# Editing a nanobody against a PaaI family thioesterase

A methionine, long, flexible and hydrophobic, sits in a loop at this site on a PaaI family thioesterase from an Anaerolineae bacterium. Around it lie small helix residues, part of a strand and proline-containing loops.

Target sequence: MTHQPIPQMTIEALNAACKNTAMEVMGIEAIAIDDEQIELHMPITNAARQPMGLMHGGINMLLAETAASMHSAYLADMTKEAPVGIEINGSHLRSARDGTVKTVGRVLRRTRSLVFHQVDIYHMESGQLLCSARVTNFFKPLPGTNSADG

Starting nanobody (VHH) sequence: QVQLVESGGGLVQPGGSLRLSCAASGFTISIATMAWFRQAPGKEREGVSWLFPGFGLTTYVDSVKDRFTISRHNANNTVYLQMNMLKPEDTAIYYCAAILYRARGGRRDVEVYWGQGTQVTVSS

The predicted pose of the binder on its target:
Amino acid sequence: MTHQPIPQMTIEALNAACKNTAMEVMGIEAIAIDDEQIELHMPITNAARQPMGLMHGGINMLLAETAASMHSAYLADMTKEAPVGIEINGSHLRSARDGTVKTVGRVLRRTRSLVFHQVDIYHMESGQLLCSARVTNFFKPLPGTNSADG
Amino acid sequence: QVQLVESGGGLVQPGGSLRLSCAASGFTISIATMAWFRQAPGKEREGVSWLFPGFGLTTYVDSVKDRFTISRHNANNTVYLQMNMLKPEDTAIYYCAAILYRARGGRRDVEVYWGQGTQVTVSS
Repeated sequence: MTHQPIPQMTIEALNAACKNTAMEVMGIEAIAIDDEQIELHMPITNAARQPMGLMHGGINMLLAETAASMHSAYLADMTKEAPVGIEINGSHLRSARDGTVKTVGRVLRRTRSLVFHQVDIYHMESGQLLCSARVTNFFKPLPGTNSADG
Repeated sequence: QVQLVESGGGLVQPGGSLRLSCAASGFTISIATMAWFRQAPGKEREGVSWLFPGFGLTTYVDSVKDRFTISRHNANNTVYLQMNMLKPEDTAIYYCAAILYRARGGRRDVEVYWGQGTQVTVSS
């Protein structure tokens, strides 16, 4: 028996889901999404800065995790599975103090149970690559929702 | 502790309506995917309706589309399933489920919690 497709996550729905979360506080906004990638924008404000005034390197990991998690949820059939982040790594390549960052999360590989993203974070004003990251999400089957699983 | 308690089941004539309730405790329902499943005699448990967190997107199995409506009332931490135009095929035990991300303990980051079920019987 089939069911109605889950309503496709629109940019409006993704951004509405950010209310009352760290993503709203940081000013993270989803800009575009499709089957291959997601794009986020974020202004560099004091919420993102470390004590010396640069964007905190950990914000790169926050952005990478956010992009991959949102895109994994977009790809999933969430009536049957839930994406769970299981690994993230990245290289911090350049610093930024002000301006806006663009995060692009692209699918590197999708298997039955895993999705691997390449996530690149750019300083929009200079065009420089700030961080290159990889994120892995596992599509965890929801227990007791399929006939074979308990 | 997470608990889900269903109510509102009963015997109803074909074409009738029922509203099921699922009172939740131990978590805030707006952060979970809340769902209704059902199990008819001799059949496997099947998903019926889902209400996703945040914006509140919903989806339904095709057989109940336009007849059933899932909703929530956050102030009393309760999820509802309004069932209209009921058919004998809708006869089943209906279960409330919560799909919830958990931060504590073990290797599990996502858990599914189940209520004990409420019987719906559609018969003339």

All structures here were modeled, and every verdict on binding is a prediction drawn from them rather than a measurement. Residues are numbered sequentially along each chain, not by an antibody scheme. Each round edited the baseline, the best design up to that point, and residues belong to the binder unless assigned to the target.

## 1. Arg108Leu

In this binder, Arg108Leu was predicted to reduce binding sharply. Arg108, in CDR3, had no steady hold on the target, yet with leucine there the nanobody could no longer be placed with confidence. The contacts did not explain the loss, and the starting design remained the baseline.

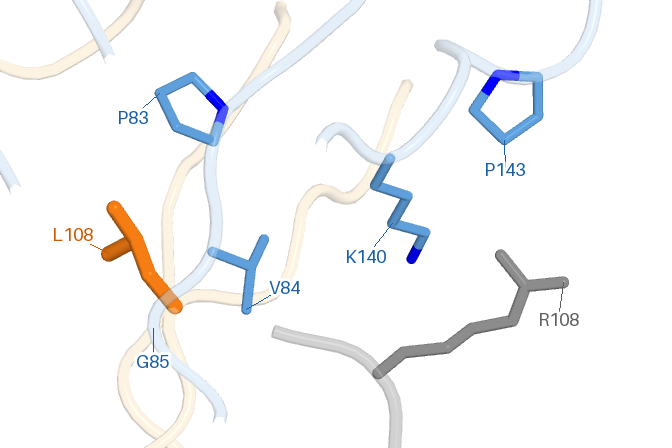
Arg108Leu laid onto the baseline pose near target Pro83, Val84 and Lys140, with the old side chain gray, the new one orange and target residues blue. These views use one predicted model apiece and draw its polar contacts as dashes; a bond that most other predictions lack is treated as absent in the text.

## 2. Tyr101Met

Predicted affinity for Tyr101Met was badly compromised. In CDR3, Tyr101 had made a hydrogen bond to the backbone of target Pro83, while the variant gave no reliable pose. Methionine has neither the hydroxyl nor the rigid ring that presents it, so the edit probably removed an anchor.

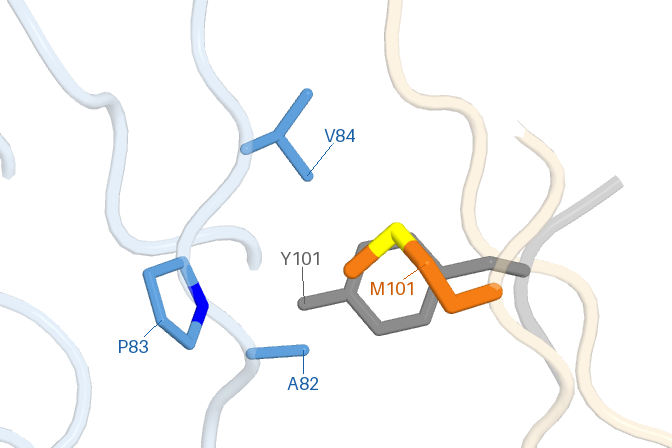
Tyr101Met laid onto the baseline pose beside target Ala82, Pro83 and Val84.

## 3. Phe52Met and Thr59Glu

With Phe52Met and Thr59Glu in place, modeled binding was far weaker than for the baseline. Both lie in CDR2, where Phe52 had rested against target Ile6 and Met78, and Thr59 against the same Ile6. The variant's placement was uncertain. Losing a flat ring or bringing a charge to this hydrophobic patch could each have been responsible.

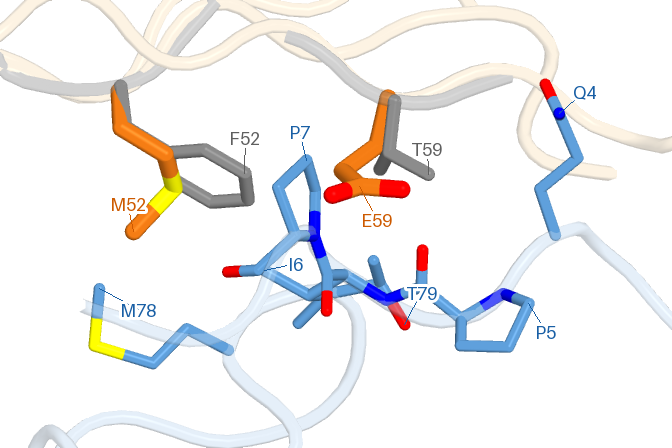
Phe52Met and Thr59Glu laid onto the baseline pose near target Ile6, Pro7, Met78 and Thr79.

## 4. Val110Ile and Val112Ala

Together, Val110Ile and Val112Ala were predicted to cut binding severely. In CDR3, Val110 had touched target Ala82 and hydrogen-bonded through its own backbone to target Lys140, while Val112 lay against target Pro143. No dependable complex emerged. Both edits kept nonpolar chemistry, which suggested that size mattered, although neither could be blamed alone.

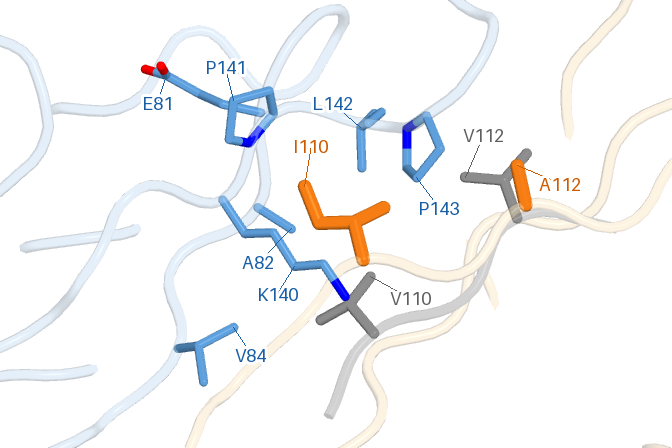
Val110Ile and Val112Ala laid onto the baseline pose near target Ala82, Lys140 and Pro143.

## 5. Asp109Val

For Asp109Val, computed affinity fell a long way. Asp109, in CDR3, had only grazed target Val84 and Lys140, but the valine variant had no convincing pose. The aspartate may have offered a favorable charge near the lysine or helped shape its own loop.

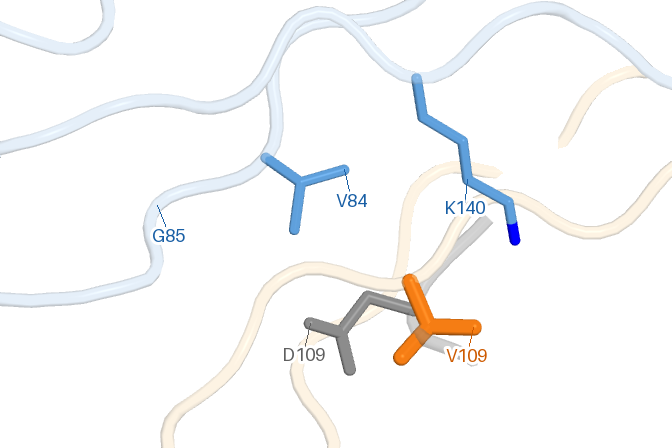
Asp109Val laid onto the baseline pose near target Val84, Gly85 and Lys140.

## 6. Phe55Tyr and Tyr101Ile

Once Phe55Tyr and Tyr101Ile were introduced, expected binding was much weaker than the baseline's. Phe55, in CDR2, had leaned on Ala13 and Ala16 of a target helix, and Tyr101 had bonded to the backbone of target Pro83. The new pose was unreliable. Isoleucine, like methionine in round 2, cannot supply that bond, so the cost of the added hydroxyl at 55 remained unknown.

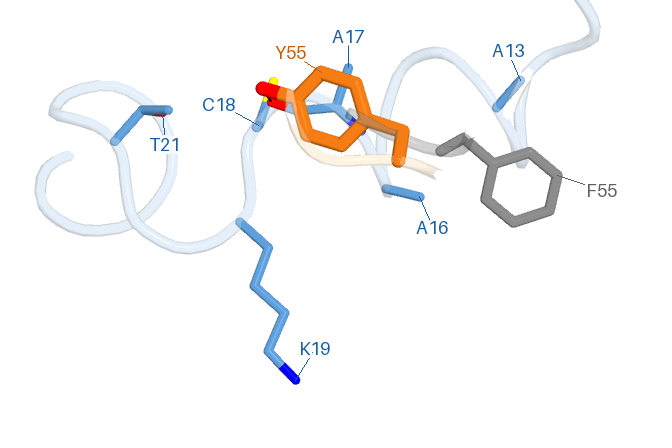
Phe55Tyr near target Ala13, Ala16 and Ala17.

## 7. Phe55Lys and Ile99Gln

In this nanobody, Phe55Lys with Ile99Gln greatly reduced predicted binding. Phe55 had covered target Ala13 and Ala16, and Ile99 in CDR3 had met target Leu142. The variant could not be positioned with any certainty. Both edits put polar groups against hydrocarbon, which offers nothing to replace the water they give up, so either may have hurt.

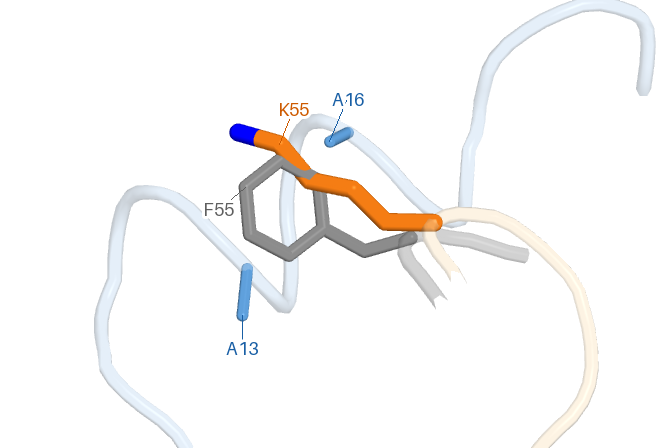
Phe55Lys laid onto the baseline pose beside target Ala13 and Ala16.

## 8. Asp109Trp

Modeled affinity for Asp109Trp was heavily compromised. The aspartate's light touch on target Val84 and Lys140 gave way to an uncertain pose. With a small and a large hydrophobic replacement faring alike, the likelier cause was loss of the aspartate itself rather than bulk.

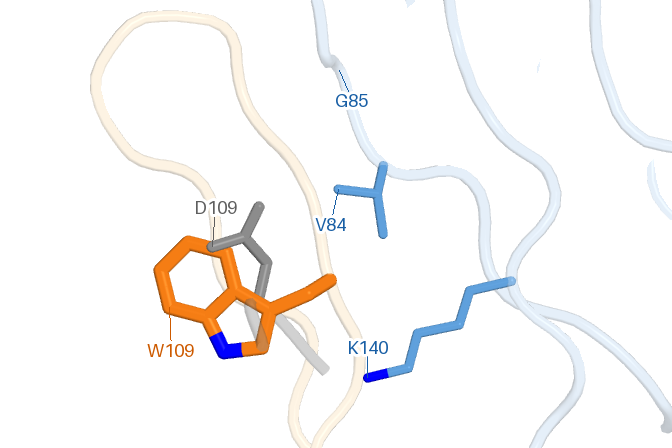
Asp109Trp laid onto the baseline pose near target Val84, Gly85 and Lys140.

## 9. Phe55Arg and Val112Ala

With Phe55Arg and Val112Ala present, predicted binding was far below the baseline's. Arginine replaced the ring against target Ala13 and Ala16, alanine shortened the side chain against target Pro143, and no trustworthy pose resulted. A charge on a nonpolar surface and a gap in the packing were both plausible causes. The starting design still stood.

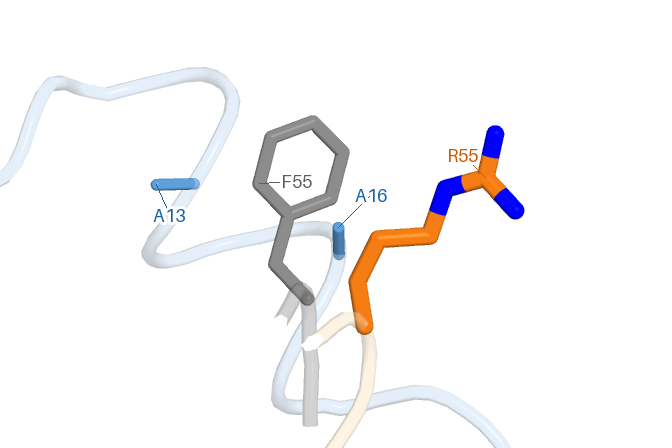
Phe55Arg laid onto the baseline pose beside target Ala13 and Ala16.

## 10. Thr59Tyr and Arg107Leu

The pair Thr59Tyr and Arg107Leu was predicted to boost binding. Thr59 had reached only target Ile6, whereas Tyr59 spread across target Ile6, Pro7 and Thr79. Position 107, in CDR3, made no lasting contact as either residue. The broader aromatic surface was the more visible explanation, but the edits were not tested separately. Both entered the new baseline.

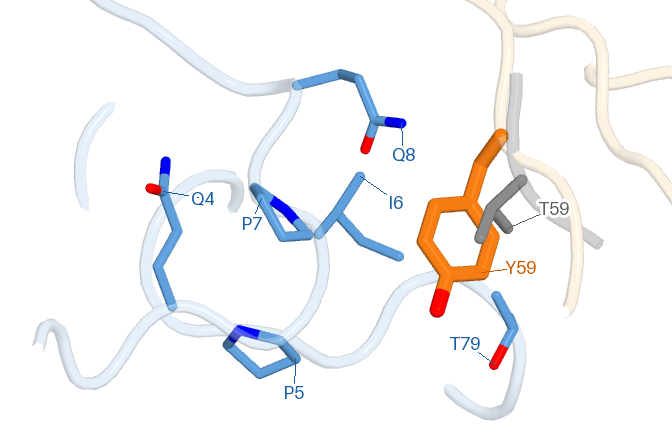
Thr59Tyr near target Ile6, Pro7 and Thr79.

## 11. Tyr101Pro

Computed affinity for Tyr101Pro dropped steeply. Tyr101 had both nestled against target Pro83 and bonded to its backbone, and the proline variant lacked a credible pose. Proline also restricts a loop's shape, but the shared feature of every replacement here was loss of the ring and hydroxyl, the simplest reason for their similar fates.

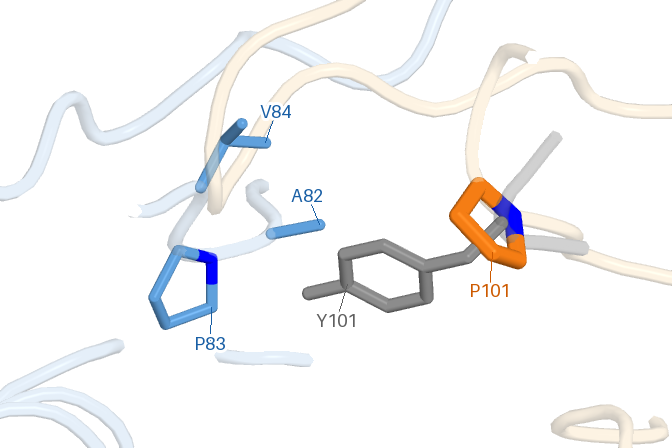
Tyr101Pro laid onto the baseline pose beside target Ala82, Pro83 and Val84.

## 12. Gly54Ala

With Gly54Ala in place, modeled binding was stronger than for the baseline. Gly54, in CDR2, had made no steady contact, and Ala54 only brushed target Ala16 and Ala17. Nearby, Phe52 picked up contact with target Ile6 and Phe55 with target Leu14, while Tyr59 lost target Pro7. Alanine allows fewer backbone shapes than glycine, so it may have settled the loop and seated its aromatic rings better. The edit was kept.

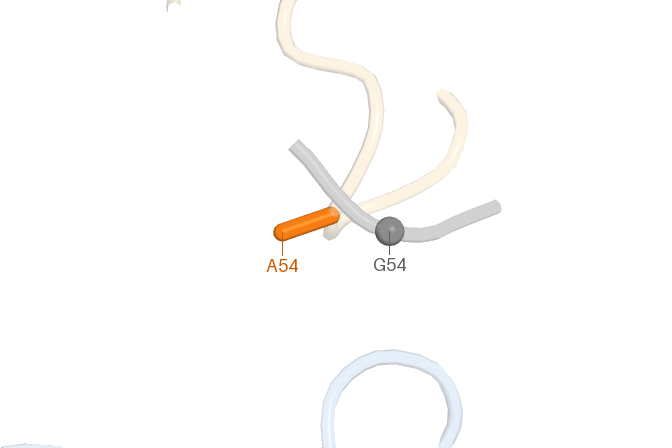
Gly54Ala, with no target residue close enough to be drawn.

## 13. Pro53Ala and Arg104Gly

In this binder, Pro53Ala with Arg104Gly increased predicted binding. Neither position 53 in CDR2 nor 104 in CDR3 steadily touched the target before or after, and Tyr101 even lost its contact with target Ala82. The contacts did not account for the gain, though added freedom in either loop may have contributed. Both edits were carried forward.

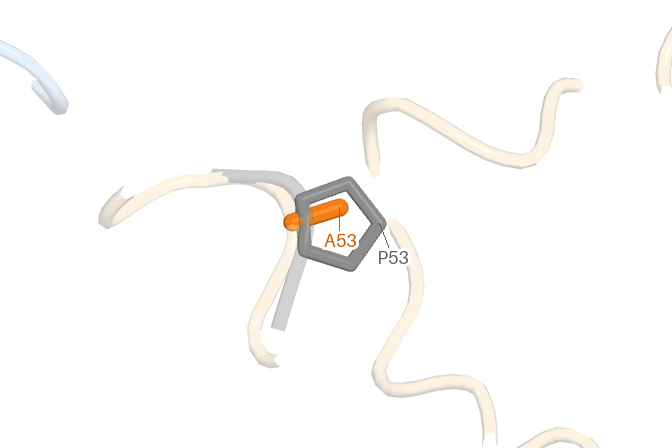
Pro53Ala, with no target residue near enough to be drawn.

## 14. Phe52Pro and Ala54Gly

Expected affinity for Phe52Pro with Ala54Gly was severely compromised. Phe52 had spanned target Ile6, Pro7 and Met78, and Ala54 had skimmed target Ala16 and Ala17. The variant's pose was doubtful. It removed the ring, as round 3 had, and also undid round 12, so both edits may have contributed.

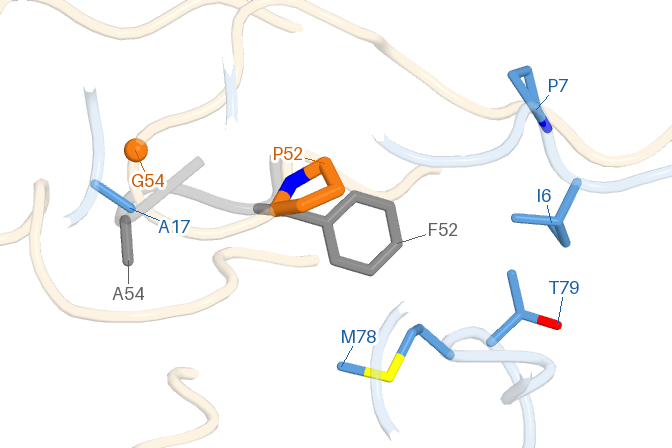
Phe52Pro and Ala54Gly near target Ile6, Pro7, Ala17 and Met78.

## 15. Trp50Ser and Phe55Ser

With Trp50Ser and Phe55Ser installed, predicted binding was far weaker than for the baseline. Trp50, in CDR2, had lain against target Thr79, and Phe55 by now sat among target Met9, Ala13, Leu14, Ala17 and Met78. No secure placement was found. Small, polar serines probably left too much of this surface uncovered.

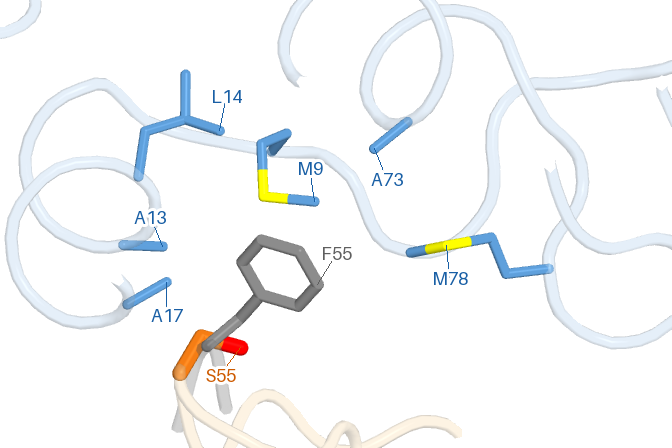
Phe55Ser laid onto the baseline pose among target Met9, Ala13, Leu14, Ala17 and Met78.

## 16. Trp50Gln and Phe55Tyr

Together, Trp50Gln and Phe55Tyr were predicted to reduce binding greatly. Gln50 kept the tryptophan's contact with target Thr79 and added a hydrogen bond to its backbone. Tyr55 retained the phenylalanine's neighbors except target Leu14. Elsewhere, Leu107 gained contact with target Ile86, and Val110 with target Lys140.

The added contacts therefore did not make a better design. A hydroxyl may have suited the hydrophobic pocket poorly, or glutamine may have been no substitute for the large indole ring.

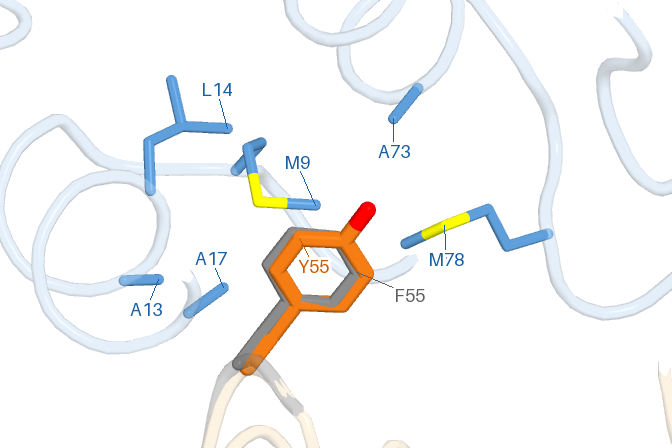
Phe55Tyr among target Met9, Ala13, Leu14, Ala17 and Met78.

## 17. Ile99Val and Val110Asn

For Ile99Val with Val110Asn, modeled affinity declined. Val99 still met target Leu142, as isoleucine had. Asn110 lost the valine's contact with target Ala82 and its backbone bond to target Lys140, and only grazed target Lys140, Leu142 and Pro143. Tyr101 also lost its bond to target Pro83, and Val112 its contact with target Leu142. The pattern suggested that asparagine had unseated CDR3, though the shorter residue at 99 could have shared responsibility.

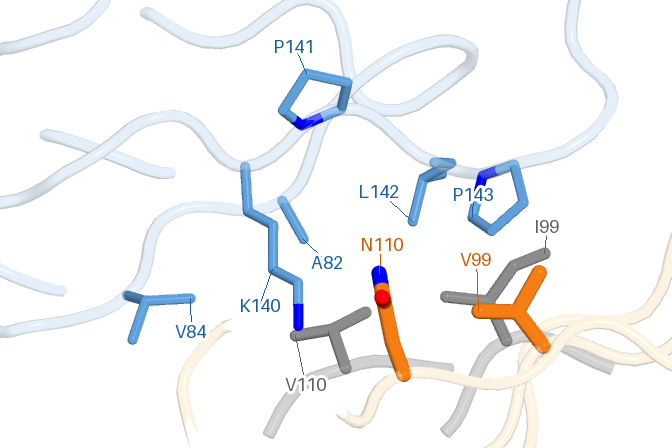
Ile99Val and Val110Asn near target Ala82, Lys140, Leu142 and Pro143.

## The final design and what the target wants

The best design came from round 13 and carried Pro53Ala, Gly54Ala, Thr59Tyr, Arg104Gly and Arg107Leu. It was predicted to bind far better than the starting nanobody, with a confidently modeled interface.

Final sequence: QVQLVESGGGLVQPGGSLRLSCAASGFTISIATMAWFRQAPGKEREGVSWLFAAFGLTYYVDSVKDRFTISRHNANNTVYLQMNMLKPEDTAIYYCAAILYRAGGGLRDVEVYWGQGTQVTVSS

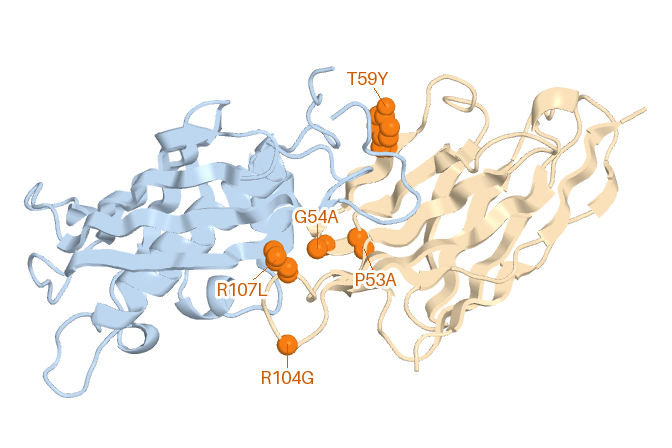
The whole final complex, with the target pale blue, the binder pale orange and side chains that differ from the start as orange spheres.

The predictions favored an aromatic, largely hydrophobic CDR2. Phe55 sat between the target's helix, Met9 and Met78, while Phe52 covered target Ile6, Pro7 and Met78. Trp50 met target Thr79, Tyr59 bridged target Ile6 and Thr79, and Leu57 added contact with target Pro7, Met9 and Ala13. Alanine was preferred to glycine at 54.

In CDR3, they favored tyrosine at 101 for its bond to the backbone of target Pro83, and valine at 110, lying against target Ala82 with its backbone bonded to target Lys140. Nonpolar Ile99 and Val112 flanked target Leu142. Framework residues Phe37 and Trp114, never edited, touched target Thr145 and Gly144 respectively.

The predictions argued against replacing Tyr101, or making Arg108 or Asp109 hydrophobic despite their scant contact. They also disfavored removing the CDR2 rings or putting polar and charged groups at the hydrophobic contacts, although that evidence came from paired edits and so applies less certainly to any single position.